# Mutating a nanobody against a ketosteroid isomerase-like protein

The target, a bacterial ketosteroid isomerase-like protein: MDDHITSIDEIMELERETCRRFQAGDVEFAMDQFVDNVVLLNPGSEILVGKEHERAALIEASKMKDLEMSWEPTEANVSASEDLAYVYGIIKIKTPDNVEMTEKYVTIWKKIDSKWKLALQIRNSNQ

The starting nanobody (VHH): EVQLVESGGGLVQAGGSLRLSCVASGIDDPGFFAAWYRQPPGNERDWVATIIAFLKFYADSVKGRFTVSRDNAKNTLYLQMNSLEPEDTATYYCWDMVNKIWGQGTLVTVSS

Here is the predicted structure of the unmutated complex.
């Protein structure tokens, strides 16, 4: 069995599950995937370090019941040594007044203590 | 009842900066859904920027020059406008997309 493909499938499923859990109100599942000192590169913002920033943001978004937000990973790639990976995908947002907005994202994952952990996240808005 | 009041508009020379504020009252949501629009003289309202929680979006014409932000403790939305051009002359409105409420607007005039 090719461990490289198994790692790709694992990371892709982790990202899909974070979206499902977020939509069900479970922000903490996503937070468990992050390293404590995750680097966040958000549109129009300074660099933020620390998963508390993302926790706060996702909690705020999850309370906005008129907001529709989802994301879907497109492709994951894993290093030959199975210690670094990246994923890119799409975030779709539908506002309470039915305006659709889209972002592209990239996540960088590292294998730490035999577990894949999200270490850096980039968001890039289409609008 | 929800009310939105814009302020900070005025006359500025091209290349200058202004910071607009939109104060929301009657909102009990820790973060509110808000957007900035502008209406140039004799024209329709054009979308400028939107902030939804941590998500920020901009019209192409203002990217890199304008920054939207908010202060949840004060229920205030900001629009920092840098490198202003005469084409930015407009009445600027904030819009609450949940309650479907417009503010009164604040006039920005950019002179050449």
């Amino acid at each position: 069995m090719d461990d490289h493909i198994t790692s790709i499938d694992e990371i892709m499923e982790l990202e899909r599950e974070t979206c499902r859990r977020f939509q069900a109100g479970d922000v903490e599942f996503a937070m468990d995937q992050f390293v404590d000192n995750v680097v966040l590169l958000n549109p129009g913002s300074e660099i933020l370090v620390g998963k508390e920033h993302e926790r706060a943001a996702l909690i705020e978004a999850s309370k906005m019941k008129d907001l529709e937000m989802s994301w879907e990973p497109t492709e994951a790639n894993v290093s030959a040594s199975e210690d670094l990976a990246y994923v890119y995908g799409i975030i779709k947002i539908k506002t309470p007044d039915n305006v659709e907005m889209t972002e592209k994202y990239v996540t960088i994952w590292k294998k730490i203590d035999s577990k894949w952990k999200l270490a850096l996240q980039i968001r890039n808005s289409n609008q | 009842e929800v009310q939105l009041v814009e302020s900070g508009g005025g006359l500025v020379q091209a290349g200058g900066s202004l910071r607009l504020s939109c104060v929301a009252s009657g909102i009990d949501d820790p973060g509110f859904f808000a957007a900035w629009y502008r209406q140039p003289p004799g024209n329709e309202r054009d979308w400028v920027a939107t902030i939804i929680a941590f998500l920020k979006f901009y019209a192409d014409s203002v990217k890199g020059r304008f920054t939207v932000s908010r202060d949840n403790a004060k229920n205030t939305l900001y629009l920092q406008m840098n490198s202003l051009e005469p084409e930015d002359t407009a009445t600027y409105y904030c819009w609450d997309m949940v309650n479907k409420i417009w503010g009164q607007g604040t006039l920005v005039t950019v002179s050449s």

The site spanned a helical stretch of the target (H53 to A61), strands carrying I93, T95, M101, E103 and R123, and loops around P43, M64, P96 and Q127. The binder met it with all three CDRs and some framework. Numbering is sequential along each chain, not an antibody scheme. All structures and outcomes here were computed, not measured.

## Trial 1: F54D

F54D likely made the binder tighter than the starting design. In CDR2, the phenylalanine had leaned on target A57, L58 and R123; the aspartate lay against target L48 and made a backbone hydrogen bond to S45. That new footing perhaps outweighed the loss of binder R70's salt bridge to target E60. The mutation was kept.

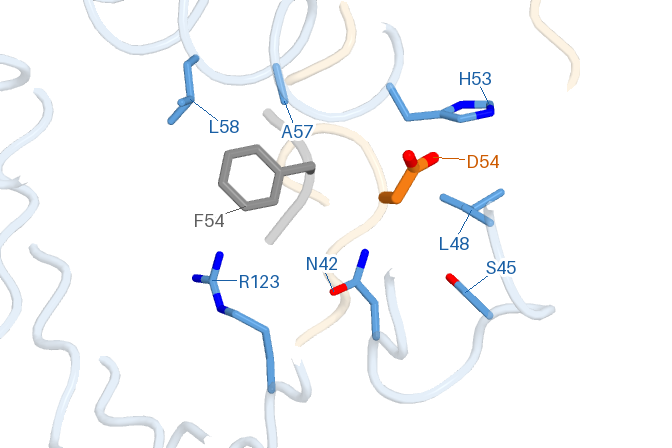
F54D near target S45, L48, A57 and R123, with the old side chain gray, the new one orange and target residues blue. Only one of the repeated predictions is pictured each time, with dashes for its possible hydrogen bonds; the text follows the consensus of the predictions, so the two can differ.

## Trial 2: L55P+F57M

With L55P+F57M, the binder was predicted to bind less avidly than the running best. Proline left target N42 for M101 and E103, still touching R123. Methionine reached target V99 and Q127 but gave up the ring's contacts with I93, E103 and S125. Either a stiffened CDR2 or the missing ring could have been responsible.

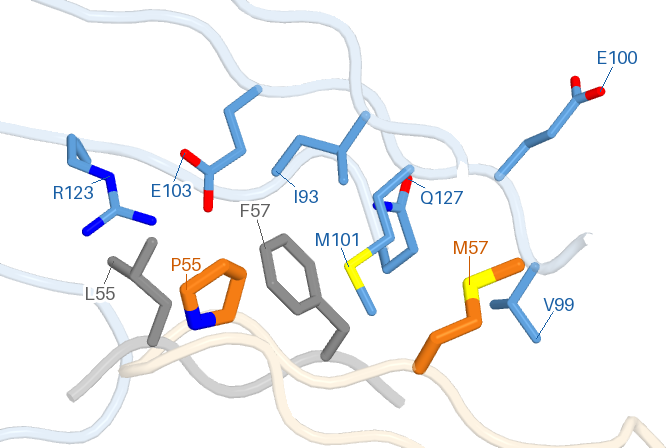
L55P+F57M beside target M101, E103 and R123.

## Trial 3: F57I

In a word, the prediction for F57I was worse, and by far. Like methionine, isoleucine touched target V99, M101 and Q127 while losing I93, E103 and S125. I suspect a flat ring covered these strands in a way neither aliphatic chain could.

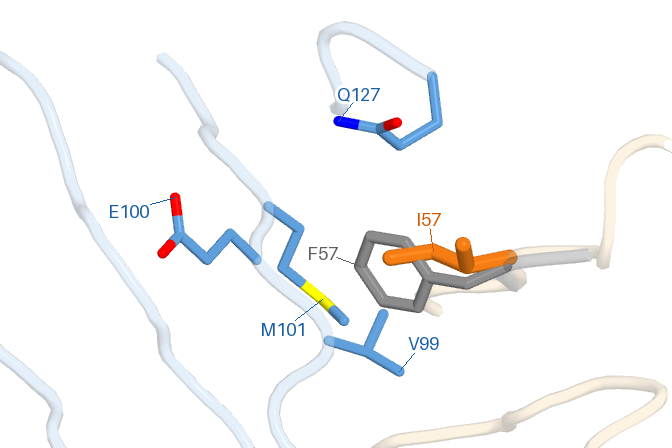
F57I near target V99, M101 and Q127, with the old binder laid onto the new pose.

## Trial 4: D54Y

D54Y likely made the binder much looser than the running best. Tyrosine kept target L48, added N42, H53 and A57, and hydrogen-bonded to the target's E54. However, the S45 bond disappeared and the pose shifted, separating binder F33 from target A61. The new contacts apparently did not repay that rearrangement.

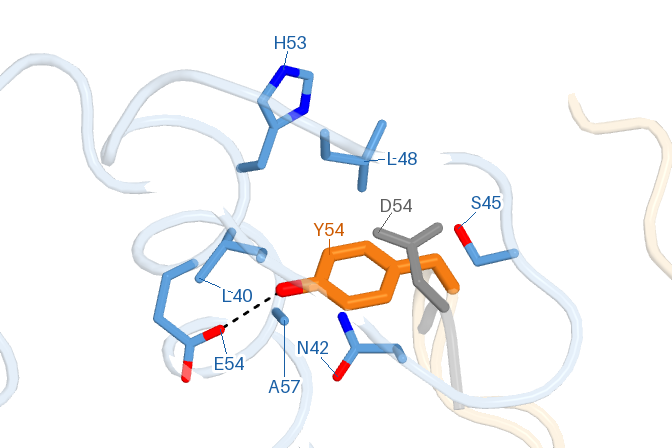
D54Y among target L48, H53, E54 and A57.

## Trial 5: D54P

With D54P, the binder was expected to bind far less avidly. No reliable pose emerged. Proline lacks an amide hydrogen and restricts the backbone, so it may have disrupted the CDR2 geometry that reached target S45 and L48.

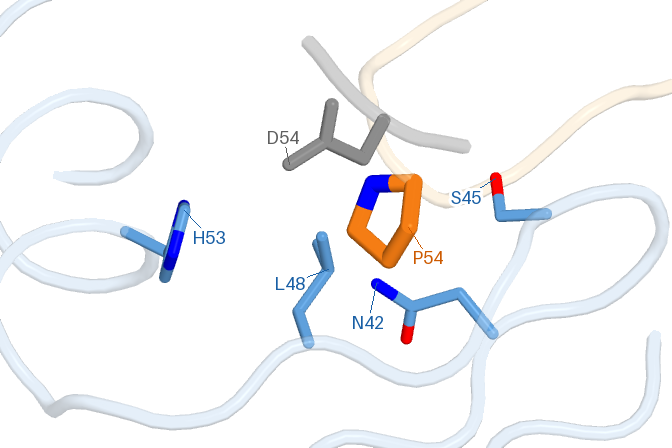
D54P laid onto the earlier design's pose, near target S45 and L48.

## Trial 6: F33V+I52F

The computed verdict on F33V+I52F was much worse, and the binder could not be placed with confidence. F33, in CDR1, had covered target E60, A61, M64 and L67, while CDR2's I52 had grazed I93, T95 and M101. One mutation removed a ring and the other added one, and their effects could not be separated.

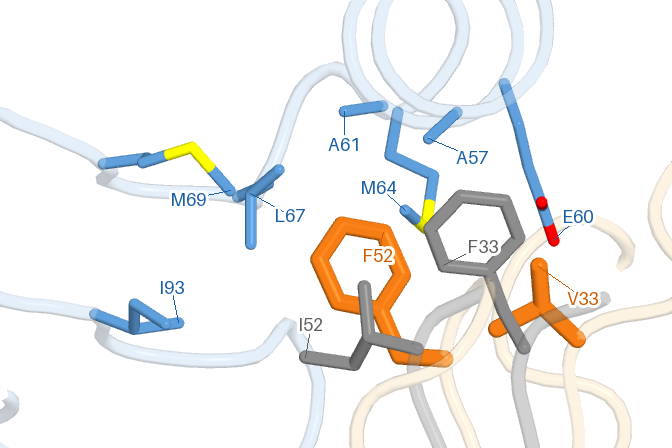
F33V+I52F near target A61, M64, L67 and I93.

## Trial 7: Y58H

Y58H likely left the binder neither tighter nor looser. Both rings only brushed target Q127, so this CDR2 position probably contributed little. Tyrosine stayed.

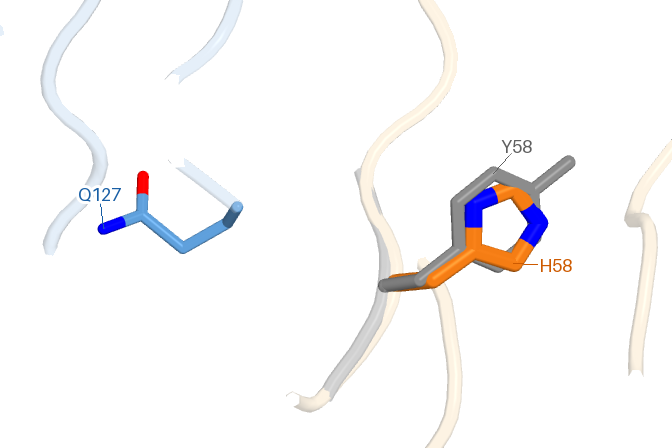
Y58H beside target Q127.

## Trial 8: M97I

With M97I, predicted avidity fell sharply, and no dependable pose was found. The CDR3 methionine had nestled against target M64, T95 and P96. Isoleucine is also hydrophobic, but shorter and branched near the backbone, so shape probably mattered here.

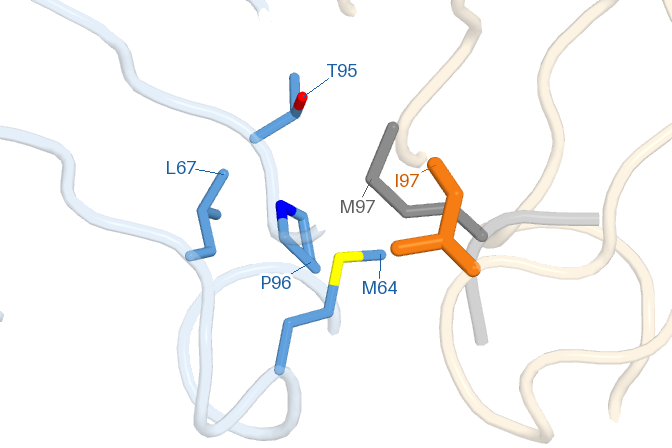
M97I near target M64, T95 and P96.

## Trial 9: L55S

I would sum up the prediction for L55S as better. Leucine had rested against target N42 and R123; serine touched P43 and hydrogen-bonded to R123. Next door, binder K56 gained a main-chain hydrogen bond to the backbone of target P43. A small hydroxyl seemed to suit the arginine and let CDR2 settle against the loop. This became the running best.

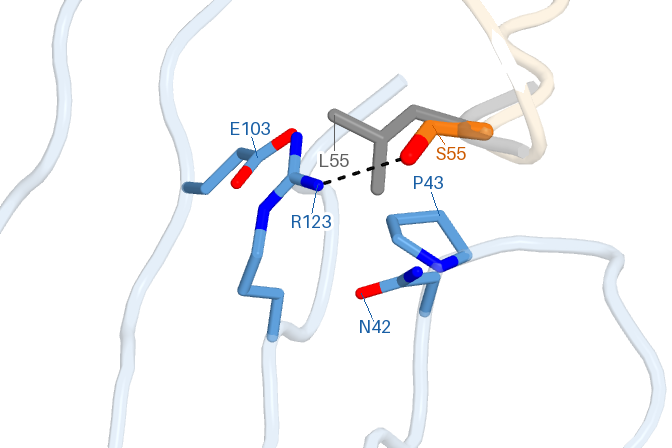
L55S with target N42, P43 and R123.

## Trial 10: A53F

A53F likely loosened binding greatly. The CDR2 alanine had touched only target A57, and phenylalanine added L58, A61 and M69. But binder S55 and K56 lost their hold on target P43, suggesting that the ring had levered CDR2 away from that loop.

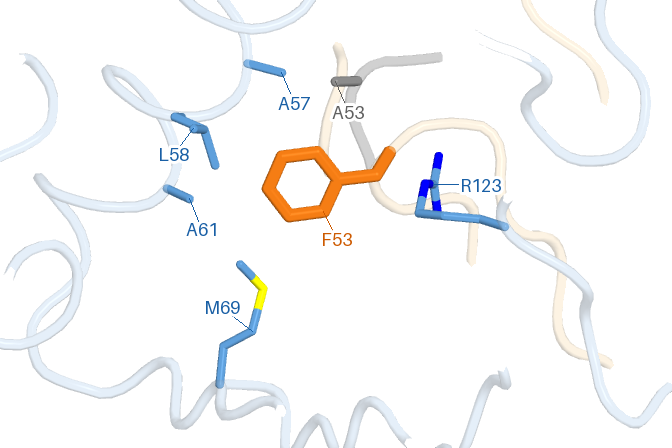
A53F among target A57, L58, A61 and M69.

## Trial 11: I52L+V98K

With I52L+V98K, the binder was predicted to bind more avidly. Leucine sat properly against target I93, which isoleucine had only grazed. In CDR3, lysine gave up valine's packing on target M64 and merely skimmed M64 and E60, while binder F32 gained contact with E60. A better hydrophobic fit or positive charge near the glutamate could have helped, but neither mutation was tried alone. Both were carried forward.

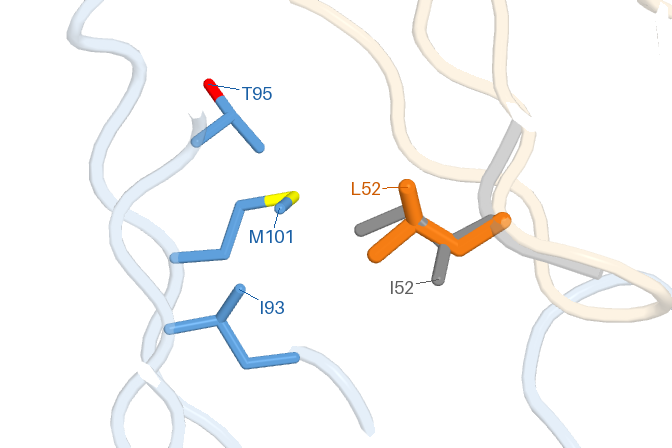
I52L near target I93, T95 and M101.

## Trial 12: F33Y

The modelled outcome of F33Y was far worse. Tyrosine kept target L67 and reached T95 but lost E60, A61 and M64. The pose shifted, taking binder A53 off target A57 and binder D54 off target L48. The hydroxyl presumably fitted poorly in this largely nonpolar patch.

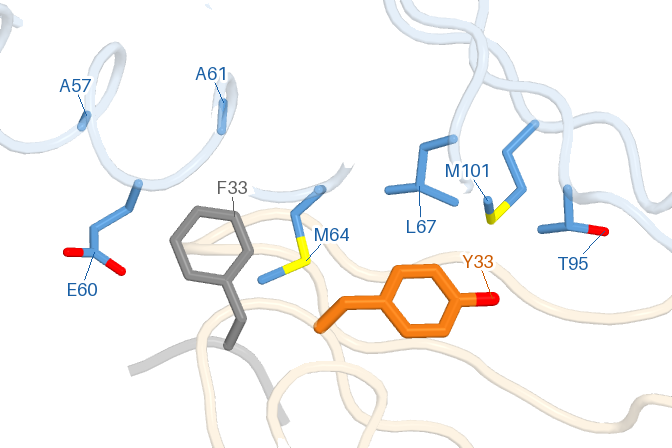
F33Y near target A61, M64, L67 and T95.

## Trial 13: F33L

F33L likely gave a much looser binder than the running best. Leucine held target M64 and touched P96, but let go of E60, A61 and L67. Taken with the tyrosine result, this suggested that the patch needed both phenylalanine's breadth and its nonpolar edge.

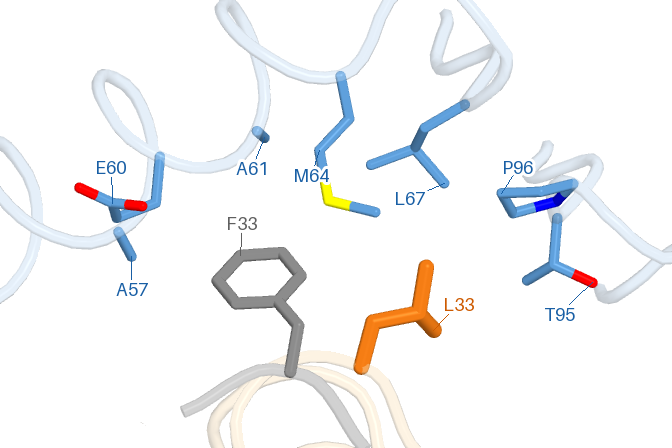
F33L near target M64, L67 and P96.

## Trial 14: L52Y

With L52Y, the binder lost much of its predicted avidity. Tyrosine traded target I93 for M69. Binder K56 lost its hydrogen bond to the target's G44 backbone, and binder F57 left target P43, as though the larger residue had displaced CDR2.

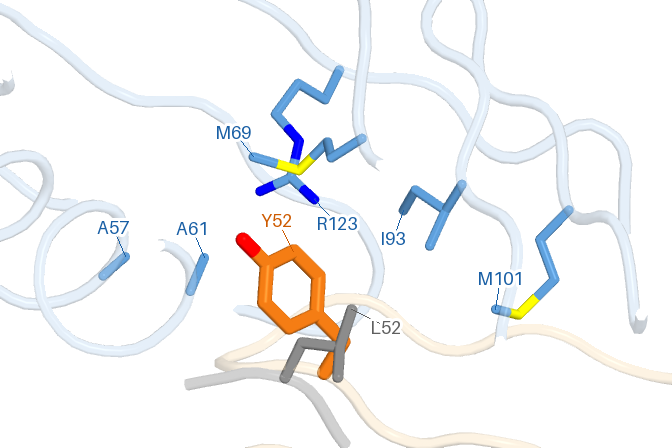
L52Y near target M69 and I93.

## Trial 15: L52W

For L52W, the prediction came out much worse. Tryptophan kept target I93 and added L67, M69 and T95, and binder K98 formed a salt bridge with target E60. Yet binder F33 lost target L67, and binder F57 again lost target P43. The bulky ring probably made its contacts at its neighbours' expense.

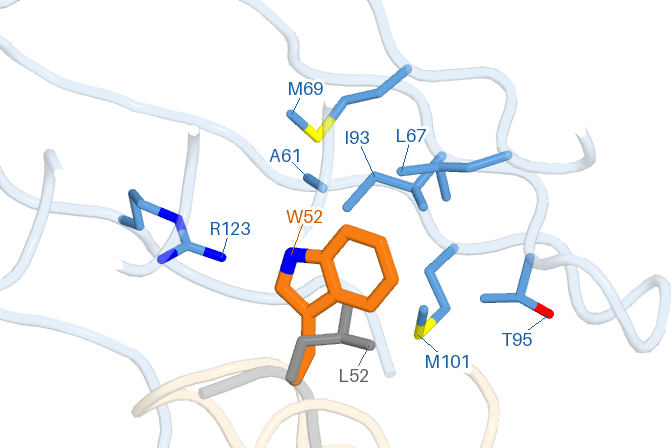
L52W among target L67, M69, I93 and T95.

## Trial 16: D54W

D54W likely left binding about where it was. Aspartate by now touched only target L48; tryptophan instead reached A57, A61, M69, I93 and R123 and hydrogen-bonded to E103. Binder F32 lost target E60 and binder F33 lost target L67, perhaps cancelling the gain. Bulk alone therefore could not explain tyrosine's earlier result, although the background had changed. Aspartate stayed.

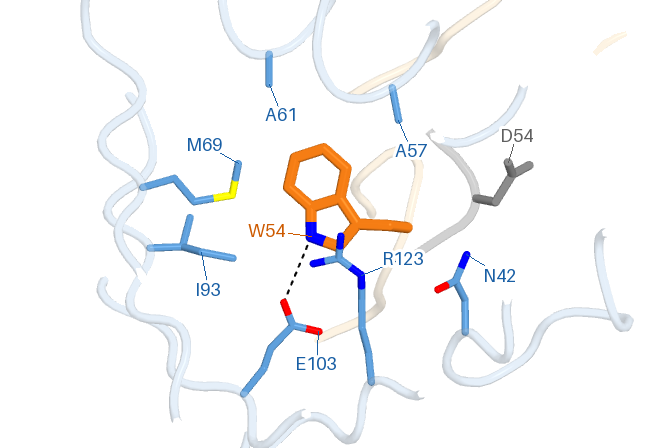
D54W among target A57, M69, I93, E103 and R123.

## Trial 17: Y58W

With Y58W, the binder was expected to bind much as before. Tryptophan, like tyrosine and histidine, scarcely reached target Q127, and it was not kept.

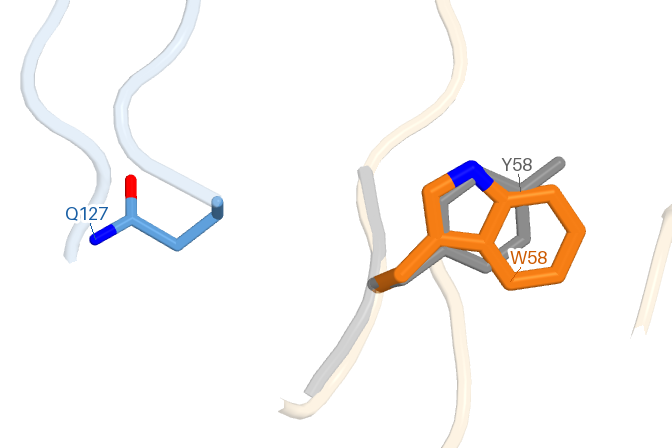
Y58W beside target Q127.

## The final design

The overall best came from trial 11 and carried I52L+F54D+L55S+V98K. It was predicted to bind far better than the start, with a confidently modelled interface.

Its sequence: EVQLVESGGGLVQAGGSLRLSCVASGIDDPGFFAAWYRQPPGNERDWVATILADSKFYADSVKGRFTVSRDNAKNTLYLQMNSLEPEDTATYYCWDMKNKIWGQGTLVTVSS

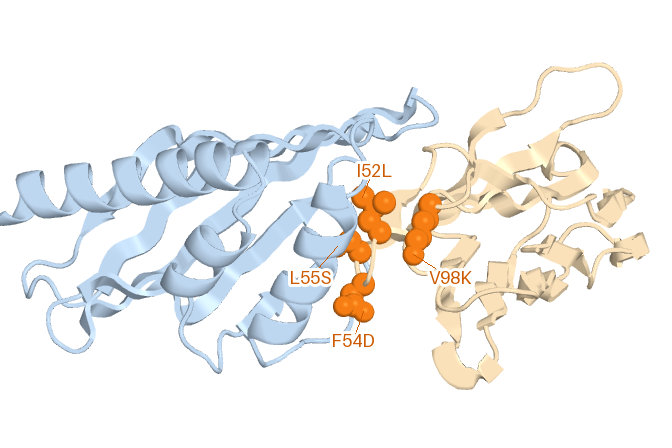
The whole final complex, target pale blue and binder pale orange, with side chains that differ from the start as orange spheres.

## What this target wants

The predictions favored three hydrophobic anchors on the binder: F33 over target A61, M64 and L67; F57 across target M101, E103 and S125; and an unbranched M97 against target M64, T95 and P96. Even conservative replacements fared badly.

In CDR2, they favored leucine at 52 against target I93 (adopted together with K98), a small alanine at 53, and serine at 55 bonding to target R123, with binder K56 fastened to the target's P43–G44 backbone. Position 54 accepted aspartate or tryptophan, but not tyrosine or proline. Position 58 was indifferent among the rings tried.

The mutations to avoid were aromatics at 52 or 53 and any that dislodged the anchors. Extra contacts from a large side chain repeatedly failed to improve predicted binding when its neighbours lost theirs.